The target was human ENPP4, an enzyme of the ectonucleotide pyrophosphatase/phosphodiesterase family. The site was a patch of neighbouring helices, where charged and polar side chains lie among a few hydrophobic ones, and the binder was a nanobody.

Target sequence: LPPKLLLVSFDGFRADYLKNYEFPHLQNFIKEGVLVEHVKNVFITKTFPNHYSIVTGLYEESHGIVANSMYDAVTKKHFSDSNDKDPFWWNEAVPIWVTNQLQENRSSAAAMWPGTDVPIHDTISSYFMNYNSSVSFEERLNNITMWLNNSNPPVTFATLYWEEPDASGHKYGPEDKENMSRVLKKIDDLIGDLVQRLKMLGLWENLNVIITSDHGMTQCSQDRLINLDSCIDHSYYTLIDLSPVAAILPKINRTEVYNKLKNCSPHMNVYLKEDIPNRFYYQHNDRIQPIILVADEGWTIVLNESSQKLGDHGYDNSLPSMHPFLAAHGPAFHKGYKHSTINIVDIYPMMCHILGLKPHPNNGTFGHTKCLLVDQWCI

Starting nanobody: EVQLVESGGGVVQPGRSLRLSCAASGFTVSSNWMSWVRQAPGKGLEWIGDIYYGGSRFYNPSLKSLVTISRDDSTNTLYLQMNSLRAEDTAIYYCAKAKDYEIAFDIWGKGTLVTVSS

This is the structural model for those sequences.
């Protein structure tokens, strides 16, 4: 009886891939549901921060996952994609799967979504997979659909995460039409598998499904490198994160480190923490370092080494190349409706509405997504 | 001309393995929902398993440990690997193409007979 929602992320799915490549299965999904052509994500436009923003409705400074690599000066703890399981990092917010499963007669399931294999506020998703990038989409799909179909108490909120097209976007760059066409066709076929499996299990008609992503991808080049070693000696700072947003912890006077960096490259902005533009909502957390460096689109900050990446993300969230899309289908959503833009933080209050959950305080605006929903006045 | 042609059947001893092939023409097996189905003598059709658009596979629970479906995009061929064959696996084996976005099969092969006997 309670409404059900499956949230799916294909990592690094740039919004304009939809118009530049063929997606027969995704287009059929959109035709029967809704599309948001651009989702304005949060700065920095990296995987962990944006996935947590989707499920909390919070800017990074508020939910505490401020980058893929972090350092907390009070506790001396380090966070990375290979060292992400300490609940300390995740406990500054309450993700929707925790709120959901604390409701009477509800459970949550997760297939690889960031943070779902961590006990957050002493609560871990009722059904989950420990993260392992080697697990096939087939296995993730089998587990998530089995849990949606056969669990008591019923799974009412489920997540599914897939690493592509992000991995291939880094490897080939978004401008490699031949390789990206092959990669994106495979992803469209996997969306077909998802939809067909839901139909075969009798779930399709009564399940709300959101397909979205965390960020886009931009082309990089060996001709667009910023060599940090040419501007400042390693002994003056600790490097917490490198590119395209470098996080600098000074070992000497902060102003002195800033002065060494400020003229390093015309393709990089250097900010003292208090001078970070307000529009980034990226200042009020101790995990944000005293100096950050923000490379221009397509530029790579390096330590006197060539970059192997041909595509990257993490840049200014105003850049269209950093924006993903959102598509949705199900009883809560209109059929055949297109919407131009929402903020990524708006997804959380919309999901809470669909599930009948009281949202925690957040940065989303429910009004931005009202027009997607059949039970709301669109004005 | 859309066509499916099964092959690889024959007489096989219990406990042995057998791989059936299904050659497709007029469409590609990749990016299509394909199925294997069998019919034992005097019995109705029994679904064996599917391979979906992106290669996800789902099997009849009673057969799951005994069979594997695969496809080879370069030869446009669907395969059924059957292991630990038993006398009750004697049947005509069909491949089928599912109708897009529906729970129905619209193209069938003529089948290949597998007889499991000592």
């Amino acid at each position: 009886l309670p409404p059900k929602l499956l949230l799916v992320s294909f990592d690094g799915f740039r919004a304009d891939y939809l118009k530049n490549y063929e997606f027969p299965h995704l287009q059929n999904f959109i035709k029967e549901g809704v599309l948001v052509e651009h989702v304005k994500n949060v700065f920095i436009t990296k995987t962990f921060p944006n996935h947590y923003s989707i499920v909390t409705g919070l800017y990074e400074e508020s939910h505490g996952i401020v980058a893929n690599s972090m350092y907390d000066a009070v506790t001396k703890k380090h966070f990375s994609d290979s060292n992400d399981k300490d609940p300390f990092w995740w406990n500054e917010a309450v993700p929707i799967w925790v709120t959901n499963q604390l409701q009477e007669n509800r459970s949550s399931a997760a297939a690889m979504w960031p943070g779902t294999d961590v006990p957050i506020h002493d609560t871990i998703s009722s059904y989950f997979m420990n993260y392992n990038s080697s697990v096939s989409f087939e296995e993730r799909l089998n587990n998530i659909t089995m849990w949606l179909n056969n669990s008591n108490p019923p799974v009412t909120f489920a997540t599914l995460y897939w690493e592509e097209p992000d991995a291939s976007g880094h490897k080939y760059g978004p401008e490699d039409k031949e390789n990206m066409s092959r990669v994106l066709k495979k992803i469209d076929d996997l969306i077909g598998d998802l939809v067909q499996r839901l139909k075969m299990l009798g779930l399709w008609e009564n399940l709300n499904v959101i397909i979205t992503s965390d960020h886009g991808m931009t082309q990089c080049s060996q001709d667009r490198l910023i060599n940090l070693d040419s501007c400042i000696d390693h002994s003056y700072y600790t490097l917490i994160d490198l590119s395209p947003v470098a996080a600098i912890l000074p070992k000497i006077n902060r102003t002195e480190v800033y002065n060494k960096l400020k003229n390093c490259s015309p393709h990089m902005n250097v900010y003292l923490k208090e001078d970070i533009p307000n529009r980034f909502y990226y200042q009020h957390n101790d995990r944000i370092q005293p100096i950050i460096l923000v490379a221009d689109e397509g530029w790579t900050i390096v330590l006197n080494e060539s970059s192997q990446k041909l595509g990257d993300h993490g840049y200014d969230n105003s850049l269209p190349s950093m924006h993903p899309f959102l598509a949705a289908h199900g009883p809560a959503f209109h059929k055949g409706y297109k919407h131009s833009t929402i903020n990524i933080v708006d997804i959380y209050p919309m999901m809470c509405h669909i599930l009948g959950l009281k949202p925690h305080p957040n940065n989303g605006t429910f009004g931005h997504t009202k027009c997607l929903l059949v039970d709301q006045w669109c004005i | 001309e859309v066509q499916l042609v099964e092959s690889g059947g024959g007489v096989v001893q219990p406990g042995r393995s057998l791989r059936l092939s299904c050659a497709a023409s007029g469409f590609t097996v990749s990016s299509n929902w394909m199925s294997w189905v069998r019919q034992a003598p005097g019995k109705g059709l029994e679904w064996i398993g599917d391979i979906y658009y992106g290669g996800s596979r789902f099997y009849n629970p009673s057969l799951k440990s005994l069979v594997t479906i695969s496809r080879d995009d370069s030869t446009n061929t669907l395969y059924l690997q059957m292991n630990s064959l038993r006398a009750e696996d004697t049947a005509i084996y069909y491949c089928a193409k599912a109708k897009d976005y529906e729970i129905a099969f619209d193209i069938w092969g003529k089948g290949t007979l597998v007889t499991v006997s000592s």

Every structure and binding effect described here was computed, with nothing measured in a lab. Residues are numbered sequentially along each chain, not by an antibody scheme.

The starting nanobody leaned on CDR2. Its Tyr52 lay against target Asp193, Gln196 and Arg197, while the backbone from Tyr53 to Ser56 hydrogen-bonded to Asp193. Binder Arg57 formed a salt bridge with target Glu138, and Phe58 rested nearby. In CDR1, Ser31 and Trp33 also reached the target. Each trial edited the best design so far, called the parent, and was compared with it.

The first trial, p.Tyr52Arg/p.Gly55His in CDR2, was expected to hurt badly. The nanobody no longer had a reliable placement, so there were no new contacts to trust. An arginine beside target Arg197 may have been repelled, and histidine may have crowded the turn around target Asp193, but the two effects could not be separated.

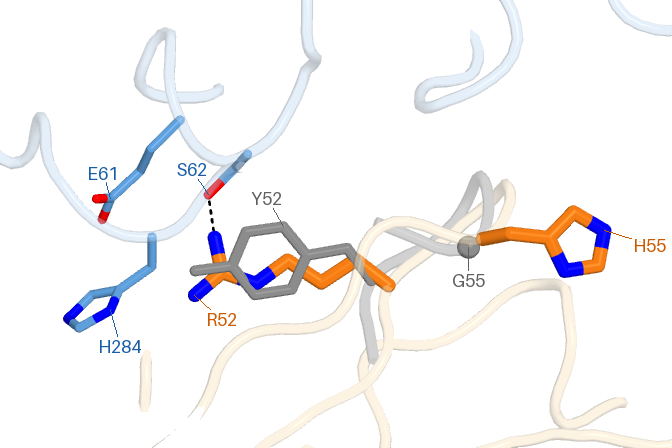
The p.Tyr52Arg/p.Gly55His edits, with the parent laid onto the new pose, old side chains in gray, new ones in orange, and target Glu61, Ser62 and His284 in blue. Dashes in these pictures mark polar contacts in a single prediction; some don't hold up in repeat predictions, and the text doesn't count them.

Next came p.Trp33Leu/p.Phe58Gln, which was expected to hurt. In CDR1, Leu33 still touched target Gln196 and Met200, as tryptophan had. In CDR2, Gln58 hydrogen-bonded to target Arg197 but gave up the phenyl ring's contacts with Leu141 and Asn142. Other bonds to Arg197 appeared, while binder Ser31 and Gly55 lost theirs to the target. The new polar contacts apparently did not repay the loss of two aromatic surfaces, and the parent stayed.

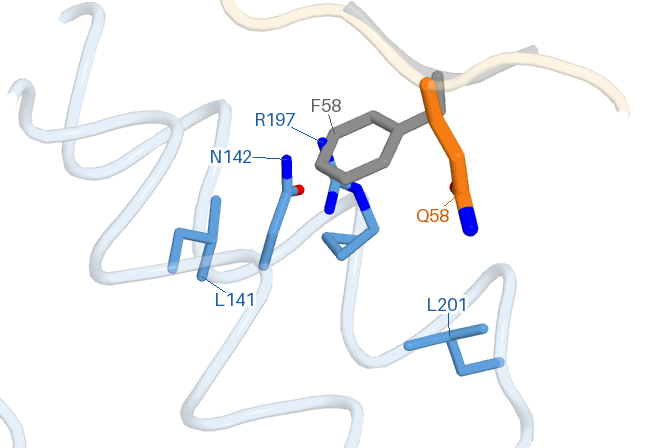
The p.Phe58Gln edit beside target Leu141, Asn142, Arg197 and Leu201.

In CDR3, p.Ala98Gly/p.Tyr101Leu was expected to help, and became the parent. Tyr101 had only grazed the target, whereas Leu101 settled against target Asn28 and made a backbone hydrogen bond to Lys199. Binder Glu102 gained a backbone bond to target Gln196, although Ser31 lost its bonds to target Lys185 and Asp189. Position 98 had no lasting contact either way, so any contribution from glycine probably came through loop shape.

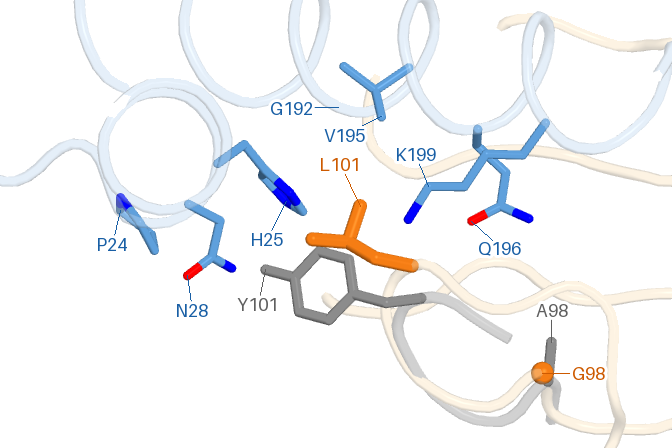
The p.Ala98Gly/p.Tyr101Leu edits, with target residues including His25, Asn28, Gln196 and Lys199.

The fourth trial combined p.Ser31Tyr/p.Leu101Tyr/p.Ile107His across CDR1 and CDR3, and was expected to hurt severely. No dependable pose emerged. Of the three residues, only Leu101 had been in steady contact with the target, so the contacts did not reveal which edit was responsible.

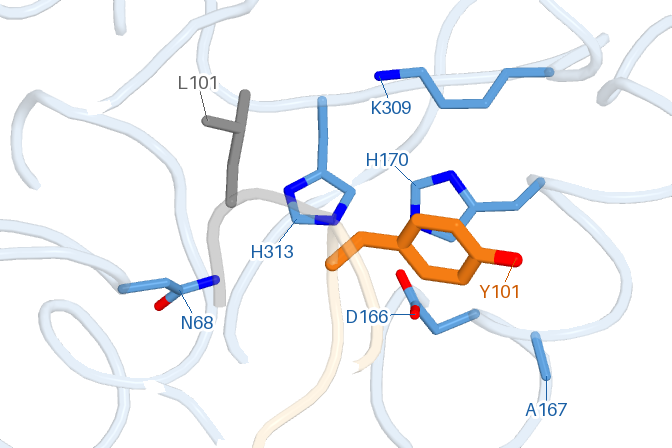
The p.Leu101Tyr edit, with the parent laid onto the new pose and target residues including Asn68, Asp166, His170 and His313.

Back in CDR2, p.Tyr53Ser/p.Phe58Trp was expected to hurt a great deal, leaving the binding position uncertain. Tyr53 had covered target His25, Asp189 and Gly192 and hydrogen-bonded to Gln196. Serine was probably too small to span that surface, while tryptophan may have fitted poorly where Phe58 met target Leu141, Asn142 and Arg197.

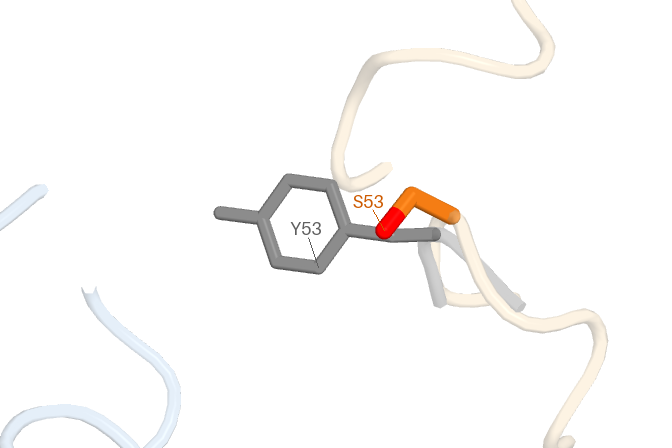
The p.Tyr53Ser edit, with the parent laid onto the new pose and no target residue near enough to draw.

The CDR3 pair p.Asp100Gly/p.Leu101Tyr was expected to help and was carried forward. The restored tyrosine now lay against target His25, Asn28 and Lys199, hydrogen-bonding to His25 and, through its backbone, to Gln196. Position 100 merely shifted from brushing His25 to brushing Gln196. Binder Gly54 regained a bond to target Lys186, while Glu102 and Ile103 let go of target Gln196 and Lys199, respectively. Since the same tyrosine had done little at the start, the glycines at 98 and 100 may have let the loop present it better.

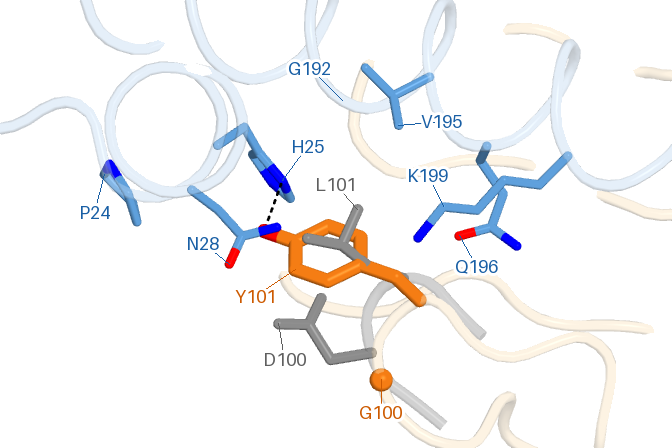
The p.Asp100Gly/p.Leu101Tyr edits, with target residues including His25, Asn28, Gln196 and Lys199.

On its own, p.Gly54Val was expected to hurt greatly. The backbone of this CDR2 glycine had bonded to target Lys186 and Asp193, and with valine there was no convincing complex. Glycine can adopt backbone angles that a branched residue resists, so valine probably distorted or crowded the turn.

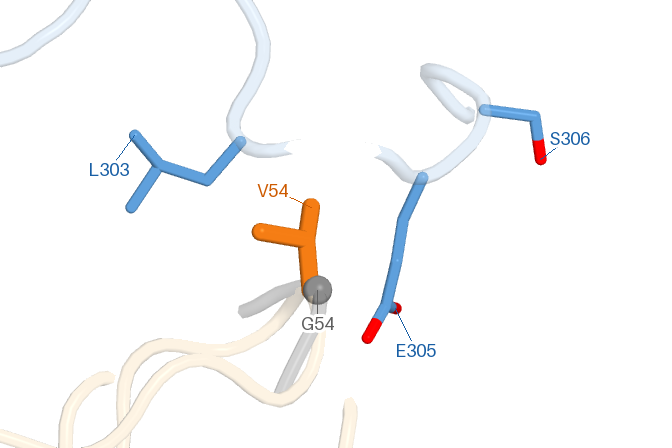
The p.Gly54Val edit, with the parent laid onto the new pose near target Leu303, Glu305 and Ser306.

One residue earlier, p.Tyr53Asn was expected to hurt sharply. The nanobody again lacked a trustworthy pose, and this time the loss could be assigned to position 53 alone. Asparagine can form hydrogen bonds, which suggests that the missing ingredient was the broad ring lying across target His25, Asp189, Gly192 and Gln196.

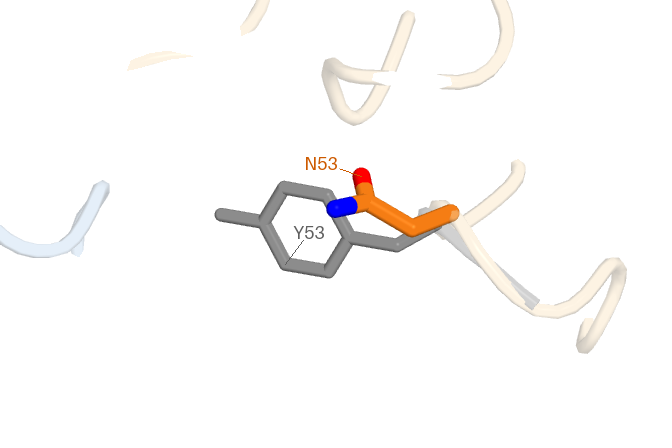
The p.Tyr53Asn edit, with the parent laid onto the new pose and no target residue within drawing range.

The ninth trial, p.Gly100Asn in CDR3, was expected to help and supplied the next parent. Like glycine, asparagine only skimmed target Gln196. The gains lay elsewhere: binder Trp33 and the Glu102 backbone bonded to Gln196, and the Tyr101 backbone bonded to target Lys199. Asparagine may have steadied the loop in a shape that suited its neighbours.

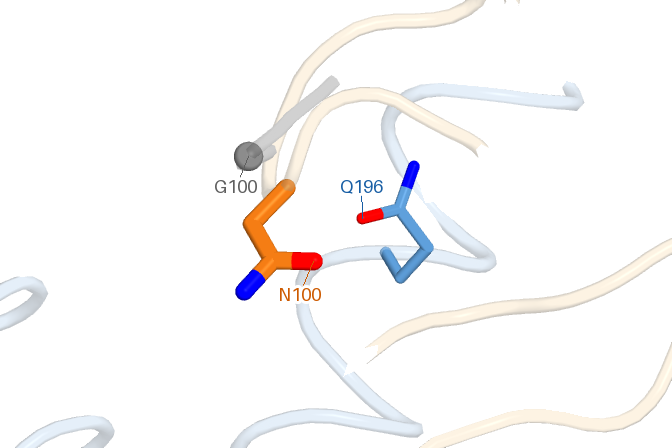
The p.Gly100Asn edit beside target Gln196.

With one edit in each CDR, p.Ser31Asp/p.Tyr53Trp/p.Ile103Lys was expected to hurt slightly and was not kept. Trp53 covered the same surface as tyrosine but lacked its hydrogen bond to target Gln196. Lys103 retained isoleucine's contact with target Met200 and added a bond to that residue's backbone, while position 31 stayed out of steady contact. Binder Tyr101 traded packing against target His25 for Val195. The mild outcome fitted the idea that position 53 mainly needed a large ring.

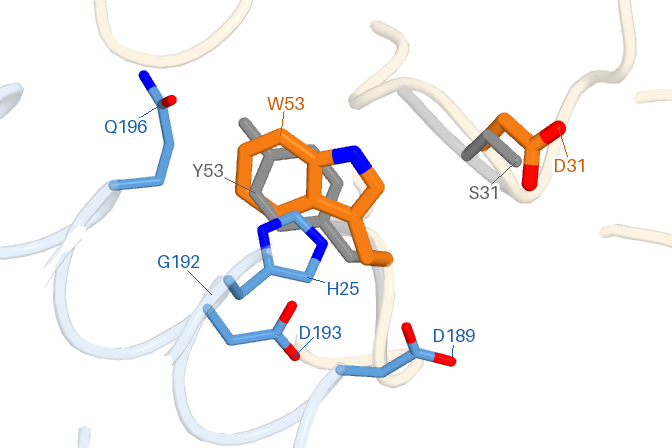
The p.Ser31Asp/p.Tyr53Trp edits, with target His25, Asp189, Gly192, Asp193 and Gln196.

The combination p.Ser35Gly/p.Lys97Thr/p.Asn100Asp was expected to make little difference, so the parent remained. Positions 35 in CDR1 and 97 in CDR3 had no lasting target contact before or after, and Asp100 only brushed target His25 and Gln196. Hydrogen bonds from binder Trp33, Gly54 and Tyr101 to target Gln196, Lys186 and Lys199, respectively, disappeared, while Tyr101 gained contact with target Val195. The contacts did not explain why those losses cost so little.

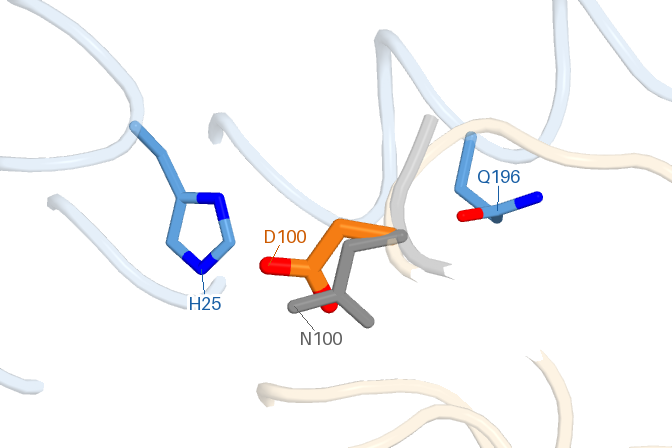
The p.Asn100Asp edit near target His25 and Gln196.

Two adjacent CDR3 edits, p.Lys99Pro/p.Asn100Asp, were expected to hurt heavily. Both original residues had only grazed target Gln196, yet the variant had no reliable placement. Aspartate had just been tolerated in other company, making proline the likelier cause, perhaps because it restricts the backbone and removes an amide hydrogen.

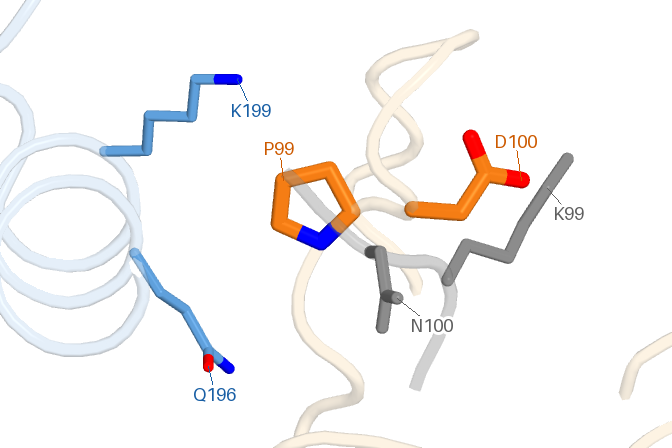
The p.Lys99Pro/p.Asn100Asp edits near target Gln196 and Lys199.

At the same positions, p.Lys99Ser/p.Asn100Asp was expected to hurt. Both residues remained at the fringe of target Gln196, but binder Tyr53 lost its hold on that residue, and Gly55 lost its bond to target Asp193. With aspartate common to both trials, serine was less damaging than proline. Lys99 may have supported the interface indirectly, and it was retained.

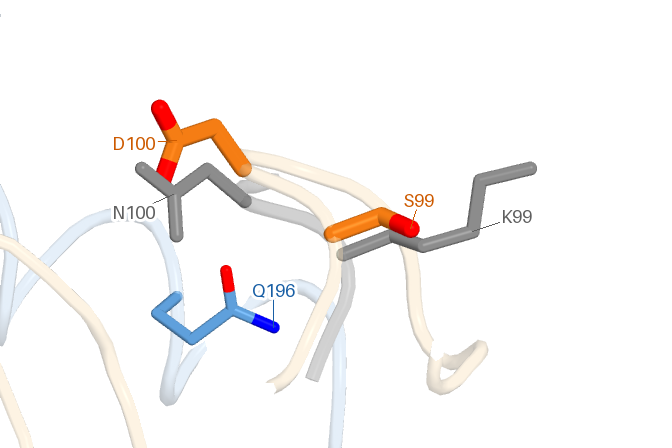
The p.Lys99Ser/p.Asn100Asp edits beside target Gln196.

Replacing a tyrosine in both CDR2 and CDR3, p.Tyr53Glu/p.Tyr101Thr was expected to hurt severely. No credible pose remained once the two rings that had met target His25 were gone. Glutamate would also have brought negative charge close to target Asp189 and Asp193, though neither edit was tested alone.

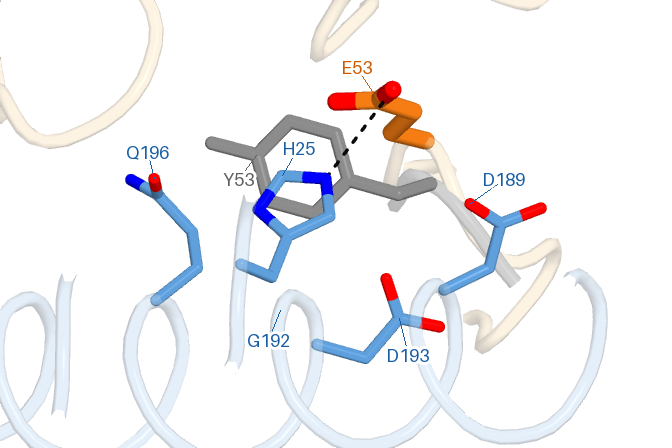
The p.Tyr53Glu edit, with target His25, Asp189, Gly192, Asp193 and Gln196.

The best design overall came from the ninth trial and was predicted to bind far better than the start. It differed only by p.Ala98Gly/p.Asp100Asn, since position 101 had returned to tyrosine.

Final nanobody: EVQLVESGGGVVQPGRSLRLSCAASGFTVSSNWMSWVRQAPGKGLEWIGDIYYGGSRFYNPSLKSLVTISRDDSTNTLYLQMNSLRAEDTAIYYCAKGKNYEIAFDIWGKGTLVTVSS

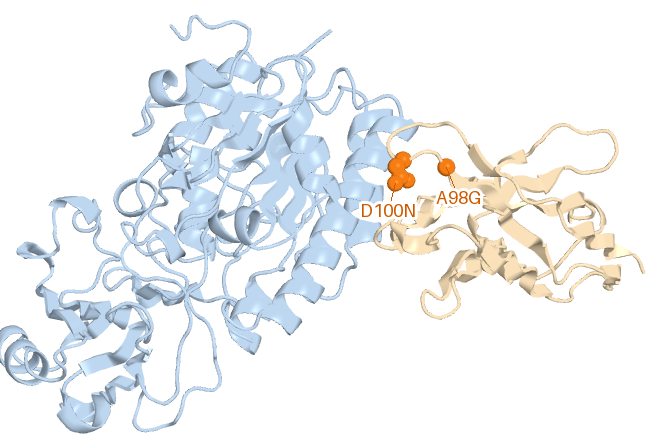
The whole final complex, with the target in pale blue, the binder in pale orange and side chains that differ from the start as orange spheres.

For this target, the predictions favored a compact CDR2 turn, with binder Gly54, Gly55 and Ser56 offering backbone hydrogen bonds to target Asp193, and Arg57 pairing with target Glu138. Around that turn they favored aromatic side chains: Trp33 over target Gln196 and Met200, Tyr52 and Phe58 against target Arg197, and a large ring at 53, with tyrosine adding a bond to Gln196.

In CDR3, they favored Tyr101 against target His25, Asn28 and Lys199, with the Glu102 backbone at target Gln196 and Ile103 on target Met200. Binder Gly98, Lys99 and Asn100 made little contact themselves and probably served to position the loop. The edits to avoid, by the same predictions, were small or acidic replacements at 53, valine at 54 and proline at 99, along with combinations that added bulk to the CDR2 turn or stripped away the surrounding rings.